The surface covered by this 92-residue minibinder is an exposed beta strand, flanked by a helix and a loop, on an acyl-CoA thioester hydrolase from Sphingomonas xinjiangensis.

Target sequence: MSDASTTTEMLIEVMPRDLNSAGLIDTAAYLRWVQAVVIRHWERFASKAAQDSTLWSAVKHVVSHEAAGRHEDHLVAHTRIKKLKGVRALFITTVTSGEKLLAEIESTWVCLDSSTKLPKALDPEVVRNFL

Starting binder sequence: SVRRYVFRARILKPTDEAWARFREVKRAFLELVAAALGAGADPGLSELDPLLSEDPDIRVLSVSPAPPPQPFPPVNPDGSFEFEFEIEIRPA

Every structure and outcome here was computed, and none was measured. At the start, the binder's third strand paired with target V59 to H65 through backbone hydrogen bonds. Its first helix ran from target K117, in the loop, to target T27, A28, L31 and R32, in the helix. Each step altered the reference, meaning the best design so far. Residues belong to the binder unless assigned to the target.

The first step was E88F, in the third strand, where glutamate paired with the backbone of target H61 and V63 and lay against V62. For E88F, predicted binding was lower. Phenylalanine kept those contacts and reached target K60, but E86 lost its salt bridge to that lysine, which may explain part of the cost.

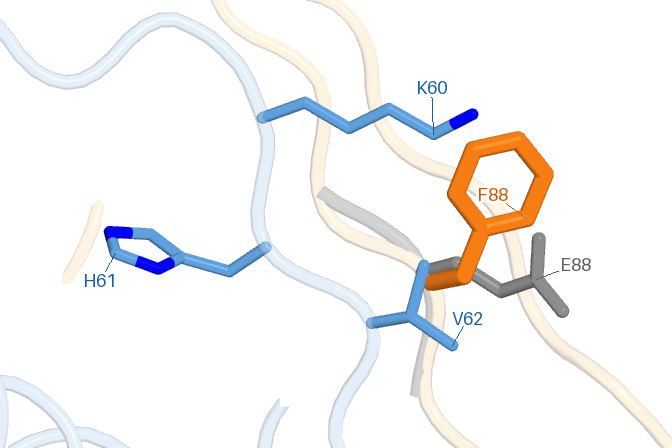
E88F beside target K60, H61 and V62, with the old side chain gray, the new one orange and target residues blue. Only one of the repeated predictions is pictured each time, with dashes for its possible hydrogen bonds; the discussion ignores those that don't recur across predictions.

I87F replaced the neighboring isoleucine, which grazed target L31 and H61. The variant showed far poorer predicted binding. It could not be placed reliably on the target, perhaps because the site lacked room for a rigid ring.

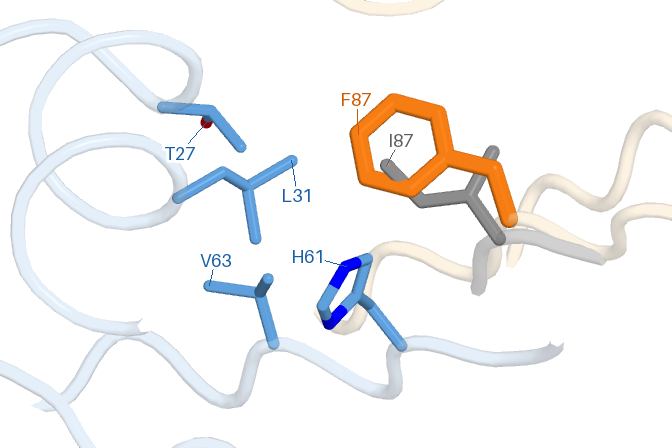
I87F with target T27, L31, H61 and V63.

R90I changed a strand residue that rested on target V62 and S64 and paired with the backbone of V63 and H65. It was predicted to strongly disfavor complex formation. No dependable pose emerged; a short, branched side chain may have been unable to lie across the strand as arginine did.

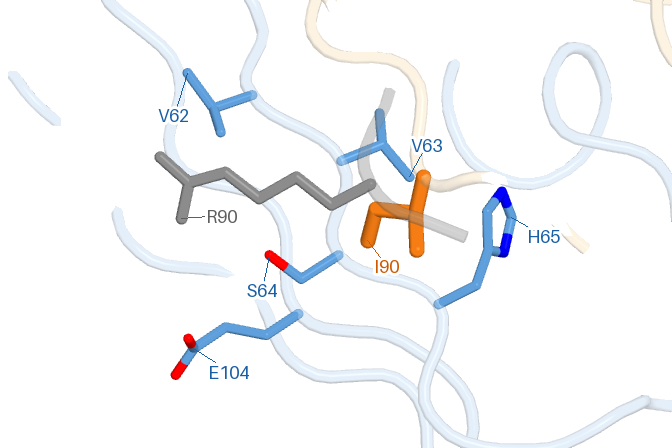
R90I overlaid on the reference pose, near target V62 to H65.

D16Y+P71I replaced a first-helix aspartate, salt-bridged to target K117, and a loop proline that brushed target R88. For this pair, computed binding was much lower. The placement was uncertain, and losing either the charge pair or proline's stiffness could have been responsible.

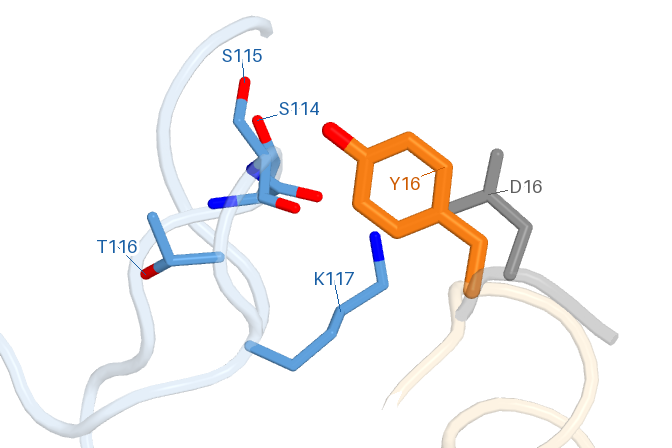
D16Y overlaid on the reference pose, near target S114 to K117.

K26A+F83G changed a helix lysine, hydrogen-bonded to target S57 and the A58 backbone, and a strand phenylalanine resting on target V59. The variant showed far poorer modelled binding, with no convincing pose. Both side chains were cut back, and glycine may also have loosened the strand.

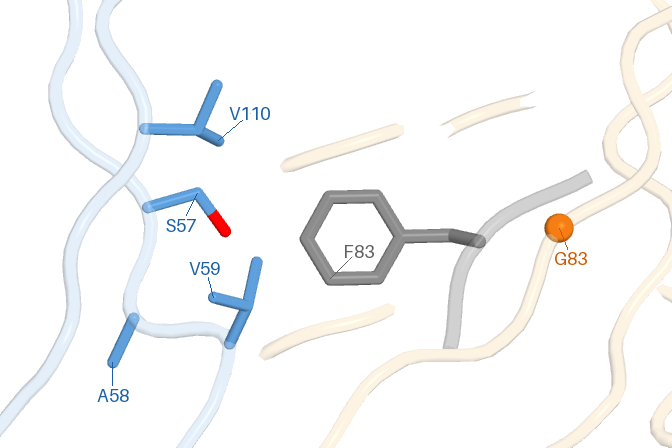
F83G superimposed on the reference pose, with target S57, A58, V59 and V110.

F83H+F85Y altered two strand rings, both touching target V59, with F85 also against target A58 and H61. The pair was predicted to leave complex formation about the same and was not kept. Those contacts survived and H83 hydrogen-bonded to target S57, a gain possibly offset by packing lost elsewhere, at target T27 and L118.

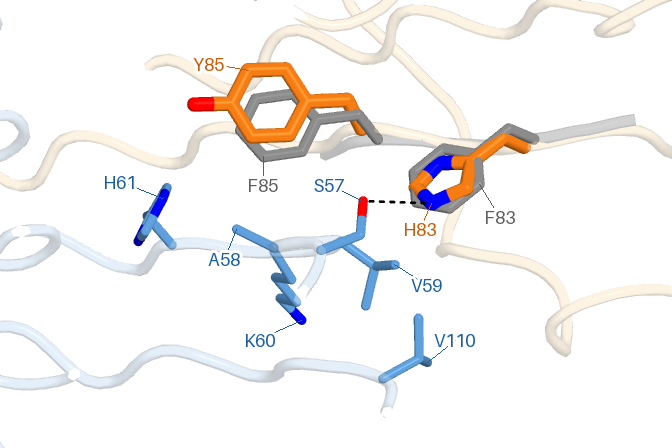
F83H+F85Y along target S57 to H61.

P14R+E84T replaced a loop proline lying against target K117 and a strand glutamate that skimmed target V59. For this pair, predicted binding was higher, and it became the reference. R14 hydrogen-bonded to the backbone of target T116 and lay along K117 and L118, while T84 remained marginal. Arginine's reach and threonine's preference for strands are both plausible contributors.

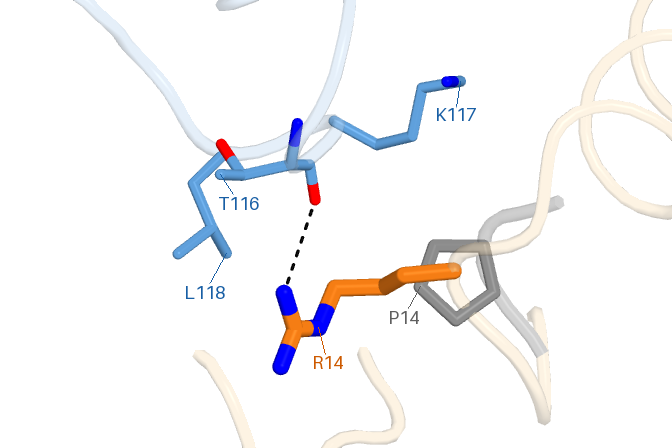
P14R with target T116, K117 and L118.

L30E+I89V changed a helix leucine, by then only brushing target L31, and a strand isoleucine set against target T27 and V63. The variant showed better predicted binding, and both changes were carried forward. E30 packed against target L31, V89 made only light contacts, and R27, A34 and L37 gained contacts with target R32, D26 and T27, respectively. The two helices may have settled together better, though neither change was tested alone.

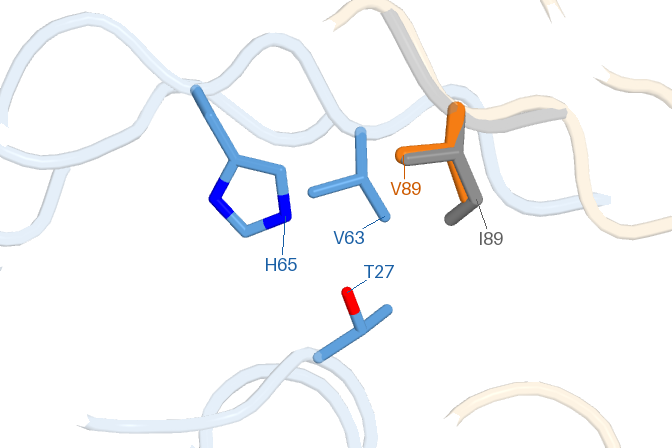
I89V with target T27, V63 and H65.

F85L replaced the strand ring covering target A58, V59 and H61. It was predicted to favor complex formation and joined the reference. Leucine retained only target V59, while A34 gained target T27 and L31 and some other helix contacts lapsed. A smaller hydrophobic group may have fitted more easily, but the contacts alone did not explain the gain.

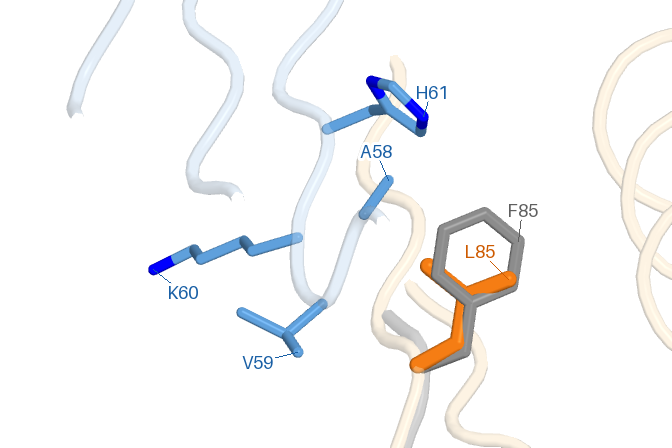
F85L beside target A58 to H61.

A92R changed the terminal alanine, which sat against target H65 and E66. For A92R, computed binding was much lower. No reliable pose formed, suggesting that the nearby target glutamate was not enough to make a long, positive side chain useful.

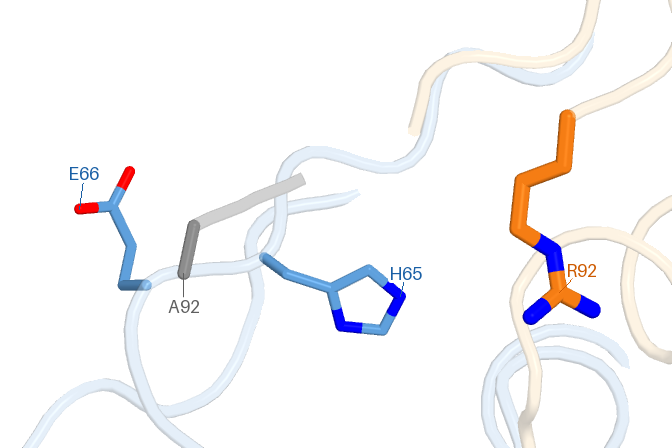
A92R overlaid on the reference pose, beside target H65 and E66.

G38R+A92R combined that change with replacement of a first-helix glycine that grazed target T27. The variant showed poorer predicted binding than the reference. R38 touched target N20 and formed a salt bridge with D26, while R92 paired with the backbone of target H65 and touched E66 and A67. The bridge may have softened the loss seen with A92R alone, but A34 lost its packing against target T27 and L31.

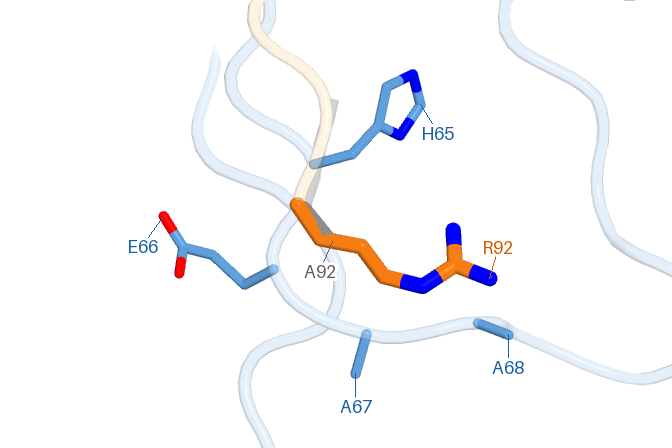
A92R with target H65 to A68.

P73L+R90Y replaced a loop proline resting on target P119 and the arginine lying along target V62 to H65. The pair was predicted to strongly disfavor complex formation, and its placement was unresolved. This was consistent with a preference for arginine at position 90, although a loosened loop could also have contributed.

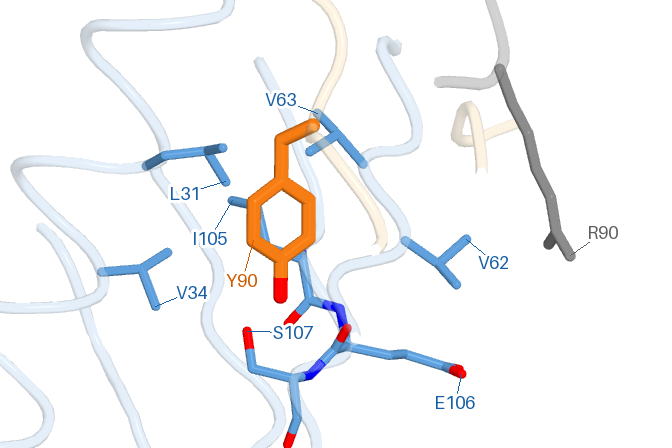
R90Y superimposed on the reference pose, with target residues including V62, V63 and I105 to S107.

K26Y+R27Q changed adjacent helix residues: the lysine bonded to the backbone of target A58, and an arginine then without a persistent target contact. For this pair, modelled binding was much lower. There was no trustworthy pose, but tyrosine probably could not reproduce the bond made by lysine's flexible, charged tip.

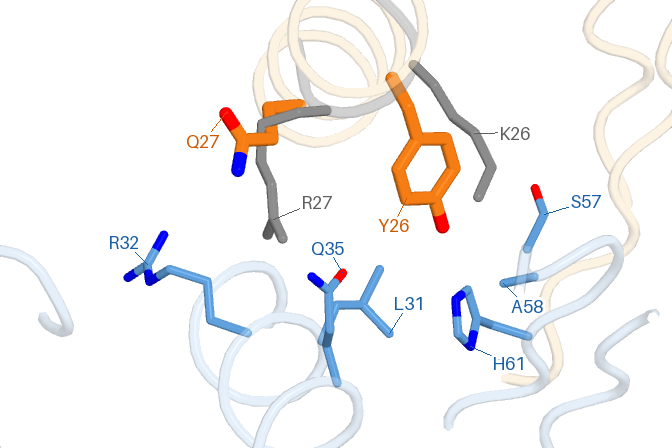
K26Y+R27Q overlaid on the reference pose, near target L31, R32, S57 and A58.

G38R was next made alone, at the glycine bordering target T27. The variant showed far poorer predicted binding and no settled pose. Bulk may have been unwelcome there, though it remained unclear why G38R and A92R each fared worse alone than together.

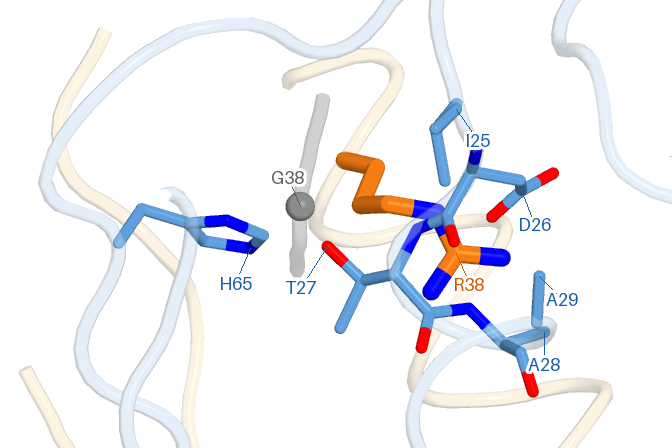
G38R overlaid on the reference pose, near target I25 to A29.

F22Q+A34T replaced two helix residues, a phenylalanine skimming target S57 and an alanine nestled against target T27, A28 and L31. The pair was predicted to strongly disfavor complex formation, and no clear arrangement emerged. Threonine may have crowded the helices, or losing phenylalanine may have weakened the binder's own core.

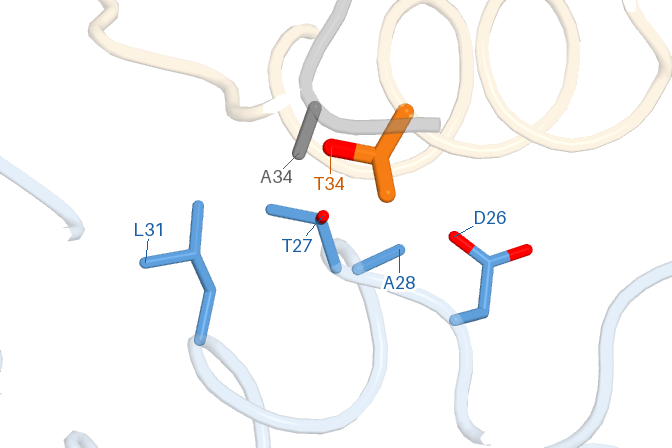
A34T superimposed on the reference pose, with target D26, T27, A28 and L31.

K26T+E88D changed the lysine bonded to target A58 and the strand glutamate beside target H61, V62 and V63. For this pair, computed binding was much lower, with no reliable placement. Threonine may have been too short to reach, and aspartate generally suits strands less well than glutamate.

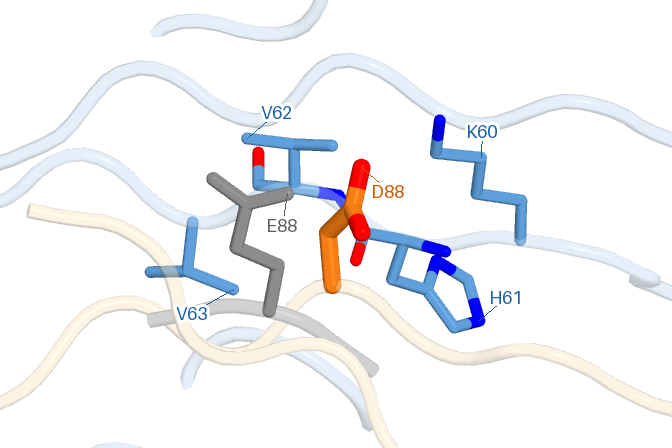
E88D overlaid on the reference pose, along target K60 to V63.

G38E+T84E replaced the glycine grazing target T27 and restored glutamate at position 84, which lightly touched target V59. The variant showed far poorer predicted binding. E38 hydrogen-bonded to target N20 but sat close to the negative D26, E84 stayed marginal, and packing against target L31, S57 and S64 was lost elsewhere. Repulsion may have added to a cost of bulk at position 38, where arginine had also fared badly, but the reversal at 84 could have mattered too.

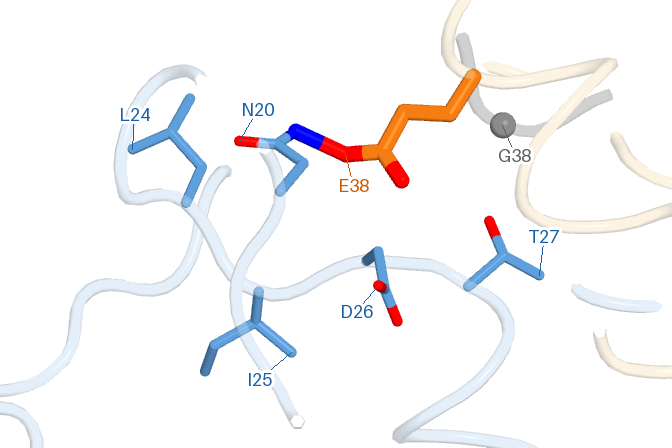
G38E with target N20 and L24 to T27.

The best design carried P14R+L30E+E84T+F85L+I89V. It had a confidently modelled interface and was predicted to bind far better than the start.

Final binder sequence: SVRRYVFRARILKRTDEAWARFREVKRAFEELVAAALGAGADPGLSELDPLLSEDPDIRVLSVSPAPPPQPFPPVNPDGSFEFTLEIEVRPA

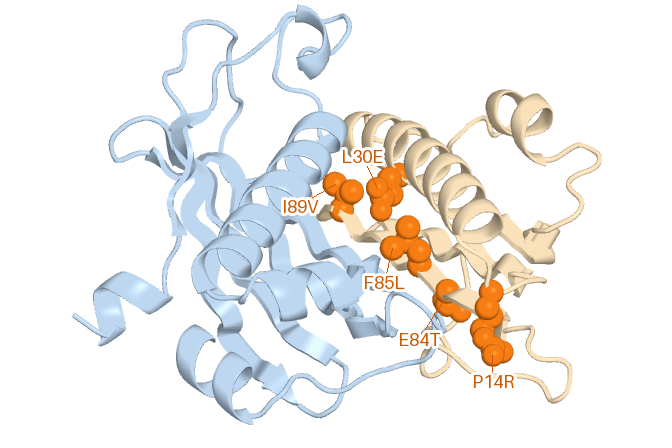
The final complex, with the target pale blue, the binder pale orange and side chains that differ from the start as orange spheres.

For this target, the predictions favored a binder strand paired with target V59 to H65 through the backbones of E86, E88 and R90, with long, charged side chains retained at 88 and 90. F83 and L85 covered target V59, and leucine was preferred to phenylalanine at 85. Against the target helix, the favored design kept small residues at 34 and 38 and an acidic E31 opposite target R32. K26 supplied a long hydrogen-bond donor for target A58. The target loop was held by arginine at 14, an acid at 16 facing target K117, and packing from W19, F72 and P73.

The predictions argued against phenylalanine at 87 or 88, isoleucine at 90, large charged groups at 38 and arginine at 92. Replacing D16, K26 or A34 also looked risky, although that evidence came only from paired changes.